# Substitutions in an antibody Fv against an Actinomycetes monooxygenase

The target was a monooxygenase from Actinomycetes.

Target sequence: MSVEDTPDASEITFVNRFTVHAEPEEFERVFADTAAFMTRQPGFVQHTLVRHAVKPDSYVNIARWRSEADLQLAVRQPEFQAHAAVLRTVSTSEPNVYRPVQERVSGGDGPGGR

Starting Fv, with the heavy and light chains each numbered sequentially: VH: QVQLQESGPGLVKPSETLSLTCTVSGFYIFYKDLHWVRQAPGKGLEWLGVILQFGGKKYNTPFTSRLTISVDTSKNQFSLKLSSVTAADTAVYYCAREQDGAFLHWGQGTLVTVSS VL: EIVLTQSPDFQSVTPKEKVTITCRASQSVSSLLHWYQQKPDQSPKLLIKHASERLSGIPSRFSGSGSGTDFTLTINSLEAEDAATYYCQQYRLAKWTFGQGTKLEIK

This is the structural model for those sequences.
């Protein structure tokens, strides 16, 4: 838990909306290559790539990072820049950074504690 | 409220470097695609280049040897330098925010005249 | 490089006419084509994105159509305020290019 307002110590949620301009399968393959790089970076926590339930060309990546500074270090690497260039051949995107304010997970126990 | 505003000298001598700054409010520029576009008097729109989200850059082919686009994220500004200018570089210069391939937000434009 | 060619370059038009402006791409741009209106001494204004998606606040008399290489901007029942220069623009493969423009004047 952060005791002070330290911008680099706070977990962030990174949300990137994609508009896909190629076949969905091609986008998903290109994205997977980018994700493989990102998941090995210091400060990466998890991500989920989702597709819009109705619009087949609309995807969102939702990722958690230990800090915005960790995210920025990862995306400034030349290897990420190469992945980003390939992603731009198949999509455009609109990234945003959020700070978590509420989080819930379901309880681990069923009725009666199995 | 998204706003983009170009600033810089309106007159530049031939062979010198044209320098412009775009000041942005309403969003943090590191995460967005930001472009320079120009328009010579009486002529059409010409794309110059982009600083991409996360810092990548692309320049239009005729300008690759003369054009530099840079960013100062601490000031939420990005800049254009065009070296070795001639009268053909006289134009209104626009900065613009691109979303999904289209130029959604434009600055008001600034006229730069290349003259002795 | 993808070249966008607009037709006509210039047209004198009468209010209430239907006006059609075309944009032809030298290679397929799928639906990745946008239309702008520019009035004298003003910045360009985005009208239509992705060939046919009219932006909020744009009058319904403006419509766009086409895909691949051939695109059309239509103004149904032209108004005097529509006198302007119109540009198409594409960005396929992260290269942004504009058509040469079509100037509409009111007769």
């Amino acid at each position: 838990m952060s005791v002070e307002d330290t911008p680099d110590a706070s977990e962030i949620t990174f949300v990137n909306r994609f508009t896909v301009h190629a076949e969905p399968e091609e986008f998903e393959r290109v994205f997977a290559d980018t994700a493989a790089f990102m998941t090995r970076q210091p400060g990466f926590v998890q991500h989920t790539l989702v597709r819009h339930a109705v619009k087949p060309d609309s995807y969102v990546n939702i990722a958690r990072w230990r800090s915005e500074a960790d995210l920025q270090l990862a995306v400034r690497q030349p290897e990420f820049q190469a992945h980003a260039a390939v992603l731009r051949t198949v999509s455009t995107s609109e990234p945003n950074v959020y700070r978590p304010v509420q989080e819930r997970v379901s309880g681990g126990d069923g009725p009666g504690g199995r | 409220q998204v706003q983009l505003q170009e600033s810089g000298p309106g007159l530049v001598k031939p062979s010198e470097t044209l320098s412009l700054t775009c000041t942005v409010s309403g969003f943090y520029i590191f995460y967005k695609d930001l472009h320079w576009v120009r328009q010579a008097p009486g002529k059409g729109l010409e794309w110059l280049g982009v600083i991409l989200q996360f810092g990548g850059k692309k320049y239009n082919t005729p300008f690759t040897s003369r054009l530099t686009i840079s960013v100062d994220t601490s000031k939420n500004q990005f800049s254009l330098k065009l070296s070795s200018v001639t009268a053909a570089d006289t134009a209104v210069y626009y900065c613009a925010r691109e979303q999904d391939g289209a130029f959604l937000h434009w600055g008001q434009g600034t006229l730069v005249t290349v003259s002795s | 490089e993808i070249v966008l060619t607009q037709s006509p370059d210039f047209q004198s038009v009468t209010p209430k006419e239907k006006v059609t402006i075309t944009c032809r791409a030298s290679q397929s741009v799928s639906s990745l084509l946008h239309w702008y209106q520019q009035k004298p001494d003003q910045s360009p204004k985005l009208l239509i994105k992705h060939a046919s998606e009219r932006l909020s606040g744009i009058p319904s008399r403006f419509s766009g159509s086409g895909s691949g290489t051939d695109f059309t901007l239509t103004i149904n029942s032209l108004e005097a305020e529509d006198a302007a220069t119109y540009y198409c623009q594409q960005y396929r493969l992260a290269k942004w290019t504009f058509g040469q423009g079509t100037k509409l004047e009111i007769k």

Every structure and effect described here was computed rather than measured.

## Light tyrosine 91 to isoleucine

Changing light tyrosine 91 to isoleucine left predicted binding about the same. In CDR-L3, the tyrosine had hydrogen-bonded to target His21 and rested against both His21 and Thr92, whereas isoleucine only grazed Thr92. Two polar contacts made by the heavy chain also disappeared, apparently at little cost. The starting design remained the current lead.

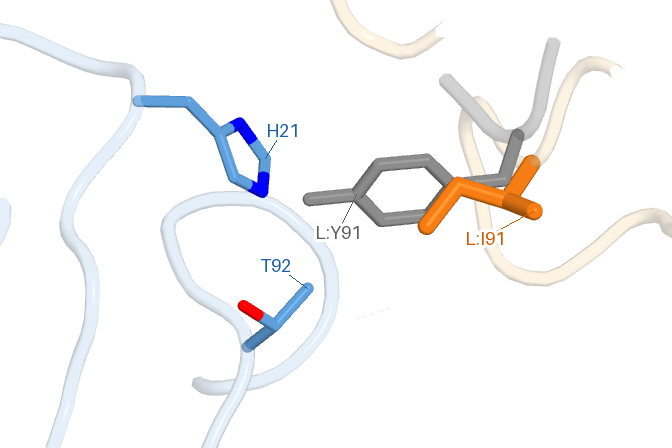
Light tyrosine 91 (gray) to isoleucine (orange), with target His21 and Thr92 in blue. Each close-up shows one of several predicted models, with close polar atoms joined by dashes; the text goes by what most predictions agree on, which may be fewer bonds.

## Heavy lysine 32 to arginine

The substitution of heavy lysine 32 to arginine was predicted to boost binding. This CDR-H1 lysine had formed a salt bridge with target Glu94 and hydrogen bonds to Asn96 and the backbone of Pro95, all on one strand. Arginine kept these and also packed against Glu94, so its broad guanidinium group may have fitted the strand better than the lysine amine. This variant became the current lead.

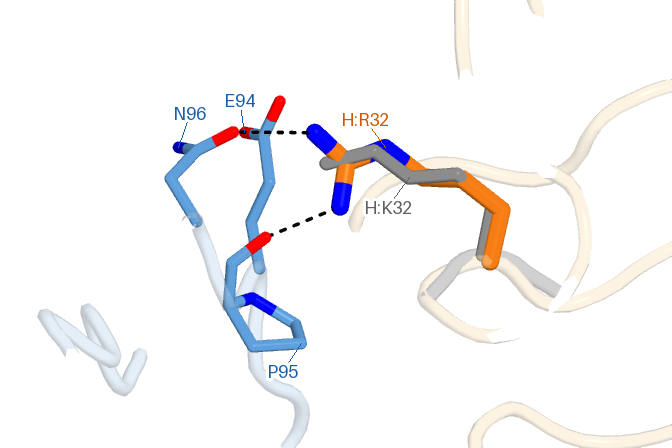
Heavy lysine 32 to arginine, with target Glu94, Pro95 and Asn96.

## Heavy leucine 52 to phenylalanine

A variant changing heavy leucine 52 to phenylalanine, in CDR-H2, ranked higher. Both side chains lay against target Arg88, but an aromatic ring can offer arginine a cation–π interaction, a plausible source of the gain. Elsewhere, light Leu93 gained contact with target Thr89, while heavy Asp33 lost its salt bridge to target Arg88. The phenylalanine was carried forward.

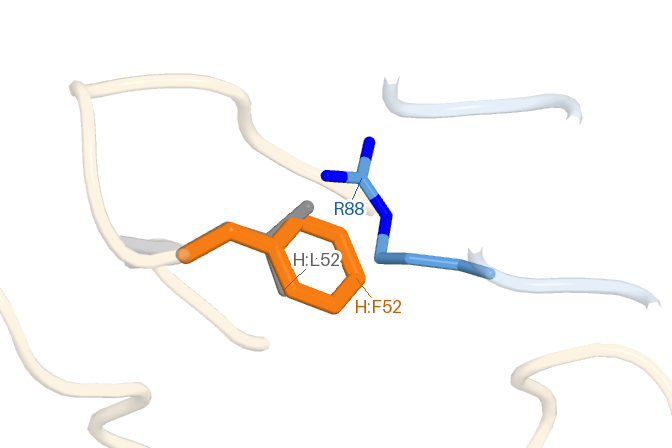
Heavy leucine 52 to phenylalanine, beside target Arg88.

## Heavy tyrosine 28 to arginine and glycine 56 to aspartate

Combining heavy tyrosine 28 to arginine with heavy glycine 56 to aspartate gave a variant expected to be a stronger binder. The CDR-H1 tyrosine had made no lasting contact, whereas arginine formed a salt bridge with target Glu68. In CDR-H2, the glycine's backbone hydrogen bond to target Gln81 gave way to aspartate packing against that residue and pairing with target Arg88. Heavy Tyr31 also gained contact with target Phe14.

Each new charge met an opposite one on a target helix, which probably helped, although their contributions could not be separated. Both joined the current lead.

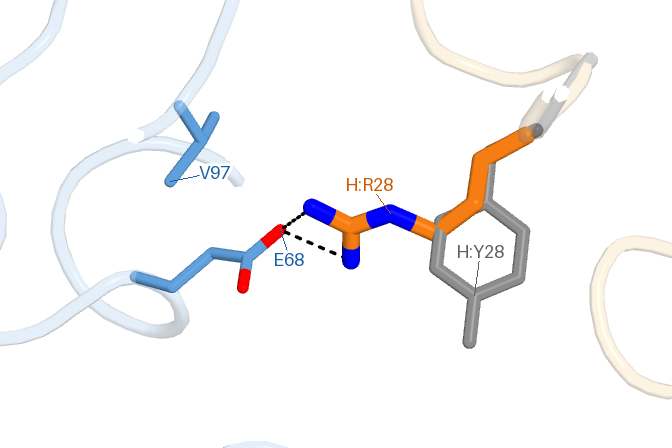
Heavy tyrosine 28 to arginine, with target Glu68 and Val97.

## Heavy glycine 55 to threonine

The ranking hardly moved on changing heavy glycine 55 to threonine. The CDR-H2 glycine had brushed target Gln81, and threonine made only glancing contact with target Arg76 and Gln81. The added side chain seemed to be tolerated without finding a useful partner, and it was not kept.

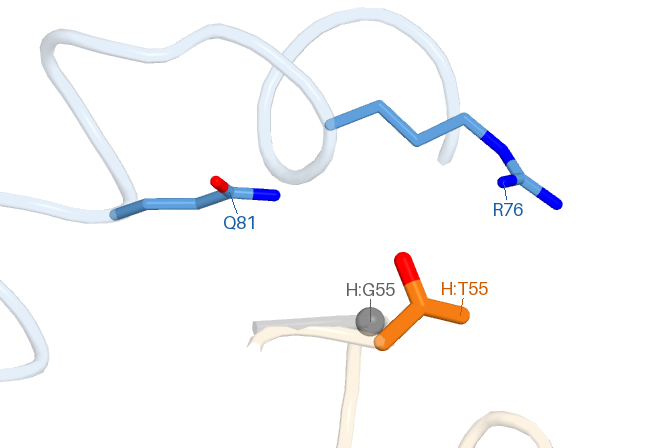
Heavy glycine 55 to threonine, near target Arg76 and Gln81.

## Heavy phenylalanine 30 to valine

Changing heavy phenylalanine 30 to valine was predicted to diminish binding. The CDR-H1 ring had lain across Gln72, Val75 and Arg76 on a target helix. Valine scarcely reached Gln72, and heavy Phe54 lost its packing against target Pro95. The short, branched side chain was probably too small to cover the helix face, and the current lead kept phenylalanine.

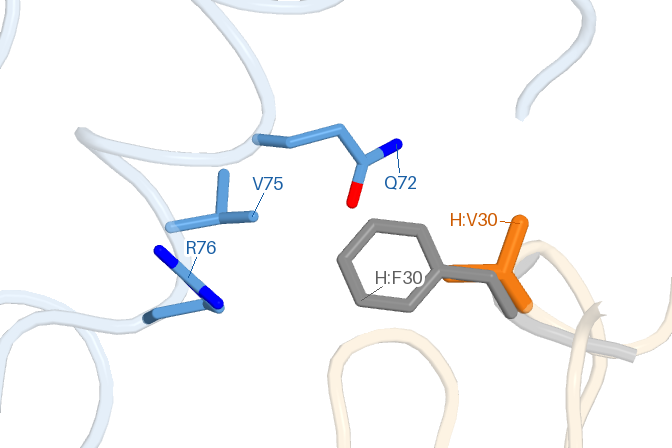
Heavy phenylalanine 30 to valine, with target Gln72, Val75 and Arg76.

## Light tyrosine 91 to asparagine

A variant changing light tyrosine 91 to asparagine was, by the model, about as likely to bind as the current lead. The tyrosine's packing against target Thr92 dwindled to a marginal touch. As with isoleucine, this suggested that the ring contributed little. The substitution was not adopted.

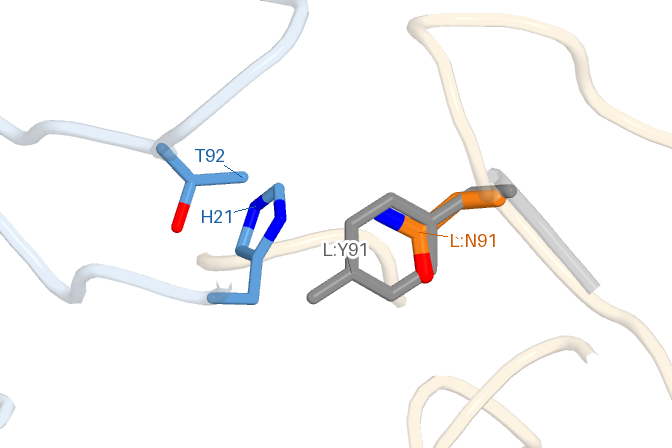
Light tyrosine 91 to asparagine, with target His21 and Thr92.

## Heavy arginine 32 to serine

Predicted binding was essentially unchanged by the substitution of heavy arginine 32 to serine. Serine kept none of the arginine's contacts with target Glu94, Pro95 and Asn96, and the salt bridge from heavy Arg97 to target Glu94 also disappeared. The contacts did not explain this result, particularly as arginine had outranked lysine. Arginine stayed in the current lead, although its polar network appeared dispensable.

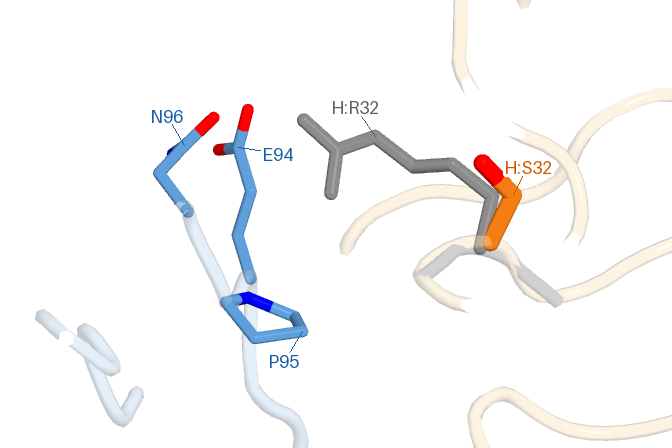
Heavy arginine 32 to serine, with target Glu94, Pro95 and Asn96.

## Heavy phenylalanine 52 to arginine and phenylalanine 54 to leucine

A variant pairing heavy phenylalanine 52 to arginine with heavy phenylalanine 54 to leucine was predicted to bind far worse. The new arginine still lay against target Arg88, but brought like charges together. Heavy Phe54, also in CDR-H2, had contacted a hydrophobic cluster of target Phe14, Val75, Phe80 and Pro95. Leucine reached only Val75 and Phe80, and lacked the backbone hydrogen bond to target Gln81.

Heavy Tyr31, heavy Asp56 and light Leu32 lost contacts too. Charge repulsion and poorer filling of the cluster could each have contributed, and neither substitution was kept.

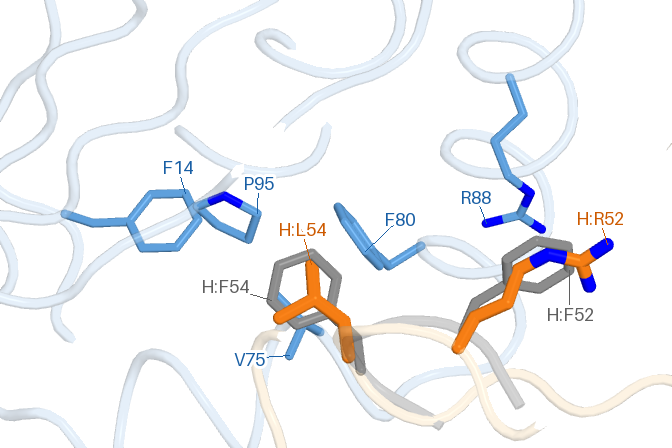
Heavy phenylalanine 54 to leucine and phenylalanine 52 to arginine, with target Phe14, Val75, Phe80, Arg88 and Pro95.

## Heavy phenylalanine 30 to asparagine

With the change of heavy phenylalanine 30 to asparagine, the design ranked lower. Like valine, asparagine gave up the packing along the helix and only skimmed target Gln72. Heavy Arg32 lost its hold on target Glu94, as did heavy Phe54 on target Pro95. New contacts from heavy Tyr31 to target Gln72 and light Ala94 to target Arg88 evidently did not compensate. The result again suggested a need for a large side chain, and phenylalanine was retained.

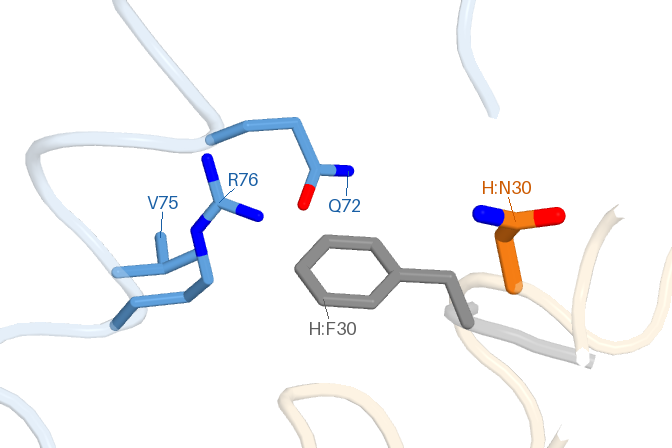
Heavy phenylalanine 30 to asparagine, with target Gln72, Val75 and Arg76.

## Light tyrosine 91 to histidine

Changing light tyrosine 91 to histidine made no appreciable difference to predicted binding. Tyrosine had rested on target Thr92, while histidine only brushed target His21 and Thr92. Aliphatic, amide and aromatic replacements had now behaved alike, consistent with a peripheral position. The current lead was unchanged.

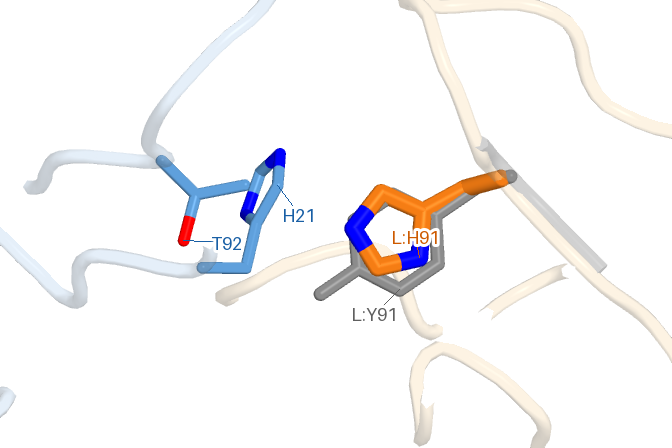
Light tyrosine 91 to histidine, with target His21 and Thr92.

## Heavy phenylalanine 54 to histidine

The substitution of heavy phenylalanine 54 to histidine was expected to give a much weaker binder. Histidine preserved the contacts with target Val75 and Phe80 and the backbone hydrogen bond to Gln81, but lost Phe14 and Pro95, as leucine had. Heavy Arg32, Gln53 and Gln99 also lost contacts along the target strand at Ser93 and Glu94. The smaller, more polar ring probably could not span the hydrophobic cluster from its helical side to its strand side. It was not carried forward.

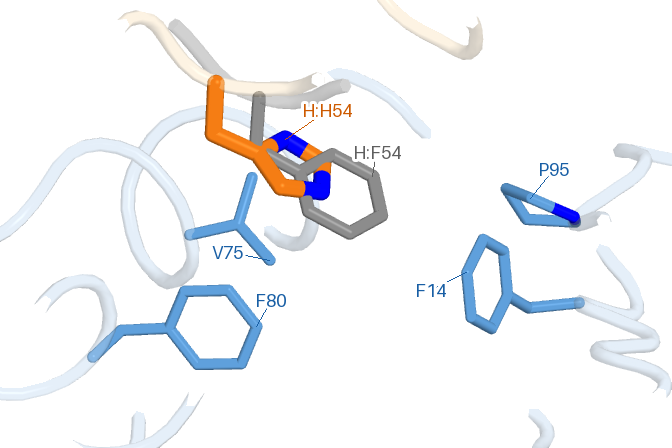
Heavy phenylalanine 54 to histidine, with target Phe14, Val75, Phe80 and Pro95.

## Light leucine 93 to asparagine

A variant changing light leucine 93 to asparagine ranked about level with the current lead. The CDR-L3 leucine had leaned on target Thr89, whereas asparagine found no stable partner, and heavy Asp56 no longer packed against target Gln81. Neither contact appeared important. Leucine was left in place.

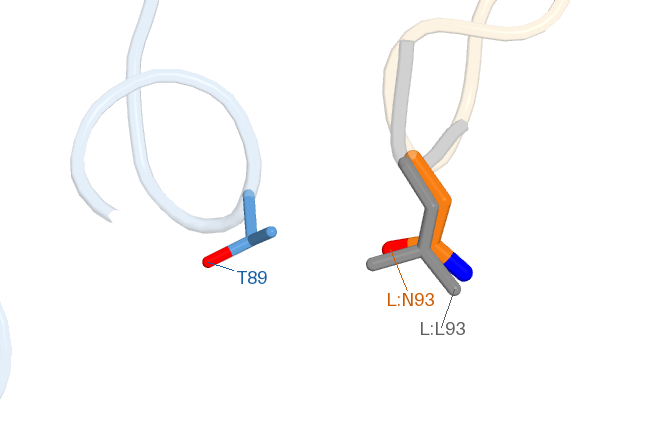
Light leucine 93 to asparagine, near target Thr89.

## Heavy phenylalanine 52 to aspartate

Changing heavy phenylalanine 52 to aspartate made the design far less likely to bind, by the model. Despite its complementary charge, aspartate made no persistent contact with target Arg88, where the ring had packed. Heavy Asp33 regained its salt bridge to that arginine and heavy Tyr31 reached target Leu71, but heavy Phe30, Tyr31 and Arg32 each lost a contact. Packing surface thus seemed to matter more here than opposite charge, and phenylalanine stayed.

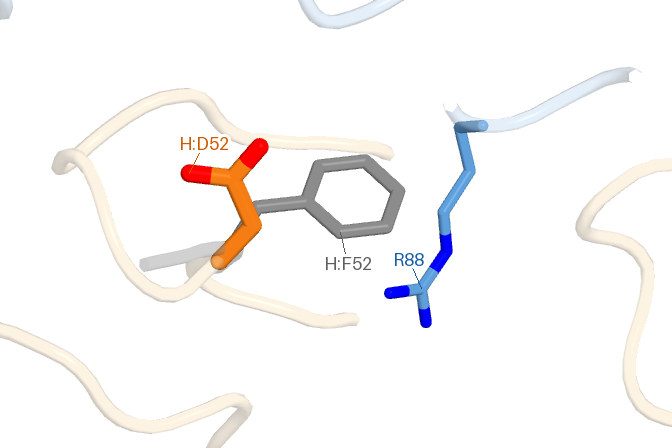
Heavy phenylalanine 52 to aspartate, beside target Arg88.

## Heavy arginine 32 to proline and light leucine 93 to lysine

Together, heavy arginine 32 to proline and light leucine 93 to lysine were predicted to diminish binding sharply. The old contacts with target Glu94, Pro95, Asn96 and Thr89 went unreplaced, and heavy Tyr31 lost its hydrogen bond to target Gln72. Serine and asparagine had separately removed the same direct contacts without penalty, hinting at another cause. Proline may have distorted CDR-H1, or lysine may have been unfavorable near target Arg88, but the variant isolated neither. Both were discarded.

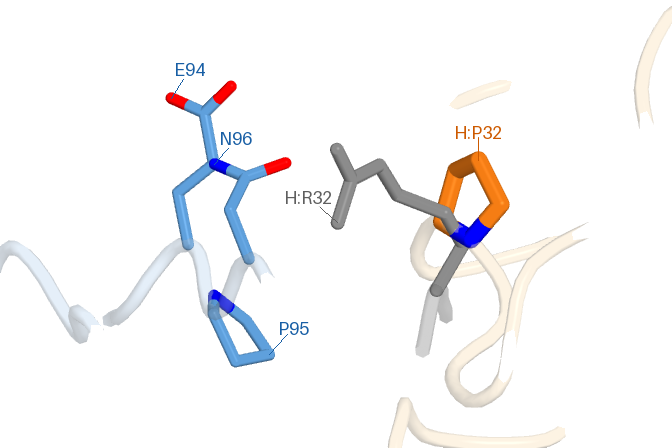
Heavy arginine 32 to proline, with target Glu94, Pro95 and Asn96.

## Heavy phenylalanine 30 to methionine and light leucine 32 to valine

The combination of heavy phenylalanine 30 to methionine and light leucine 32 to valine ranked far lower. Methionine kept contact with target Gln72 but not Val75 or Arg76, while the CDR-L1 valine met target His21 as leucine had. Heavy Tyr31, heavy Asp56 and light Leu93 also lost contacts. Reduced coverage of the helix fitted the earlier results at heavy position 30, although a cost from the valine could not be excluded. Neither substitution was kept.

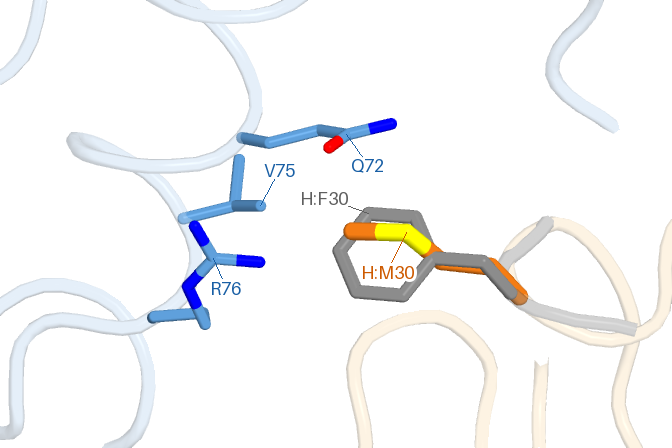
Heavy phenylalanine 30 to methionine, with target Gln72, Val75 and Arg76.

## The resulting design and the target's preferences

The best design overall carried heavy Arg28, Arg32, Phe52 and Asp56 with an unchanged light chain. It was predicted to bind far better than the start, and its interface was modelled with confidence.

Final sequence: VH: QVQLQESGPGLVKPSETLSLTCTVSGFRIFYRDLHWVRQAPGKGLEWLGVIFQFGDKKYNTPFTSRLTISVDTSKNQFSLKLSSVTAADTAVYYCAREQDGAFLHWGQGTLVTVSS VL: EIVLTQSPDFQSVTPKEKVTITCRASQSVSSLLHWYQQKPDQSPKLLIKHASERLSGIPSRFSGSGSGTDFTLTINSLEAEDAATYYCQQYRLAKWTFGQGTKLEIK

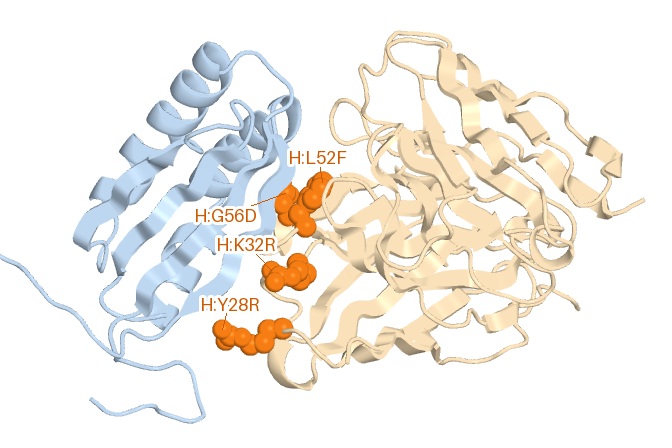
The final complex, with the target in pale blue, the binder in pale orange and the side chains that differ from the start as orange spheres.

The predictions favored an interface carried by large, nonpolar aromatic rings on the heavy chain: Phe30 across the target helix at Gln72, Val75 and Arg76; Phe52 against target Arg88; and Phe54 among target Phe14, Val75, Phe80 and Pro95. Around these they favored complementary charges, with heavy Arg28 and Asp56, tested only as a pair, facing target Glu68 and Arg88. Heavy position 32 preferred arginine to lysine, though serine later served about as well. Heavy position 55 and light positions 91 and 93 tolerated the single substitutions tried, without gain.

The predictions disfavored smaller or more polar side chains at heavy positions 30 and 54, and aspartate in place of the ring at heavy position 52. On the less direct evidence of paired substitutions, they also argued against a positive charge beside target Arg88 and a proline at heavy position 32.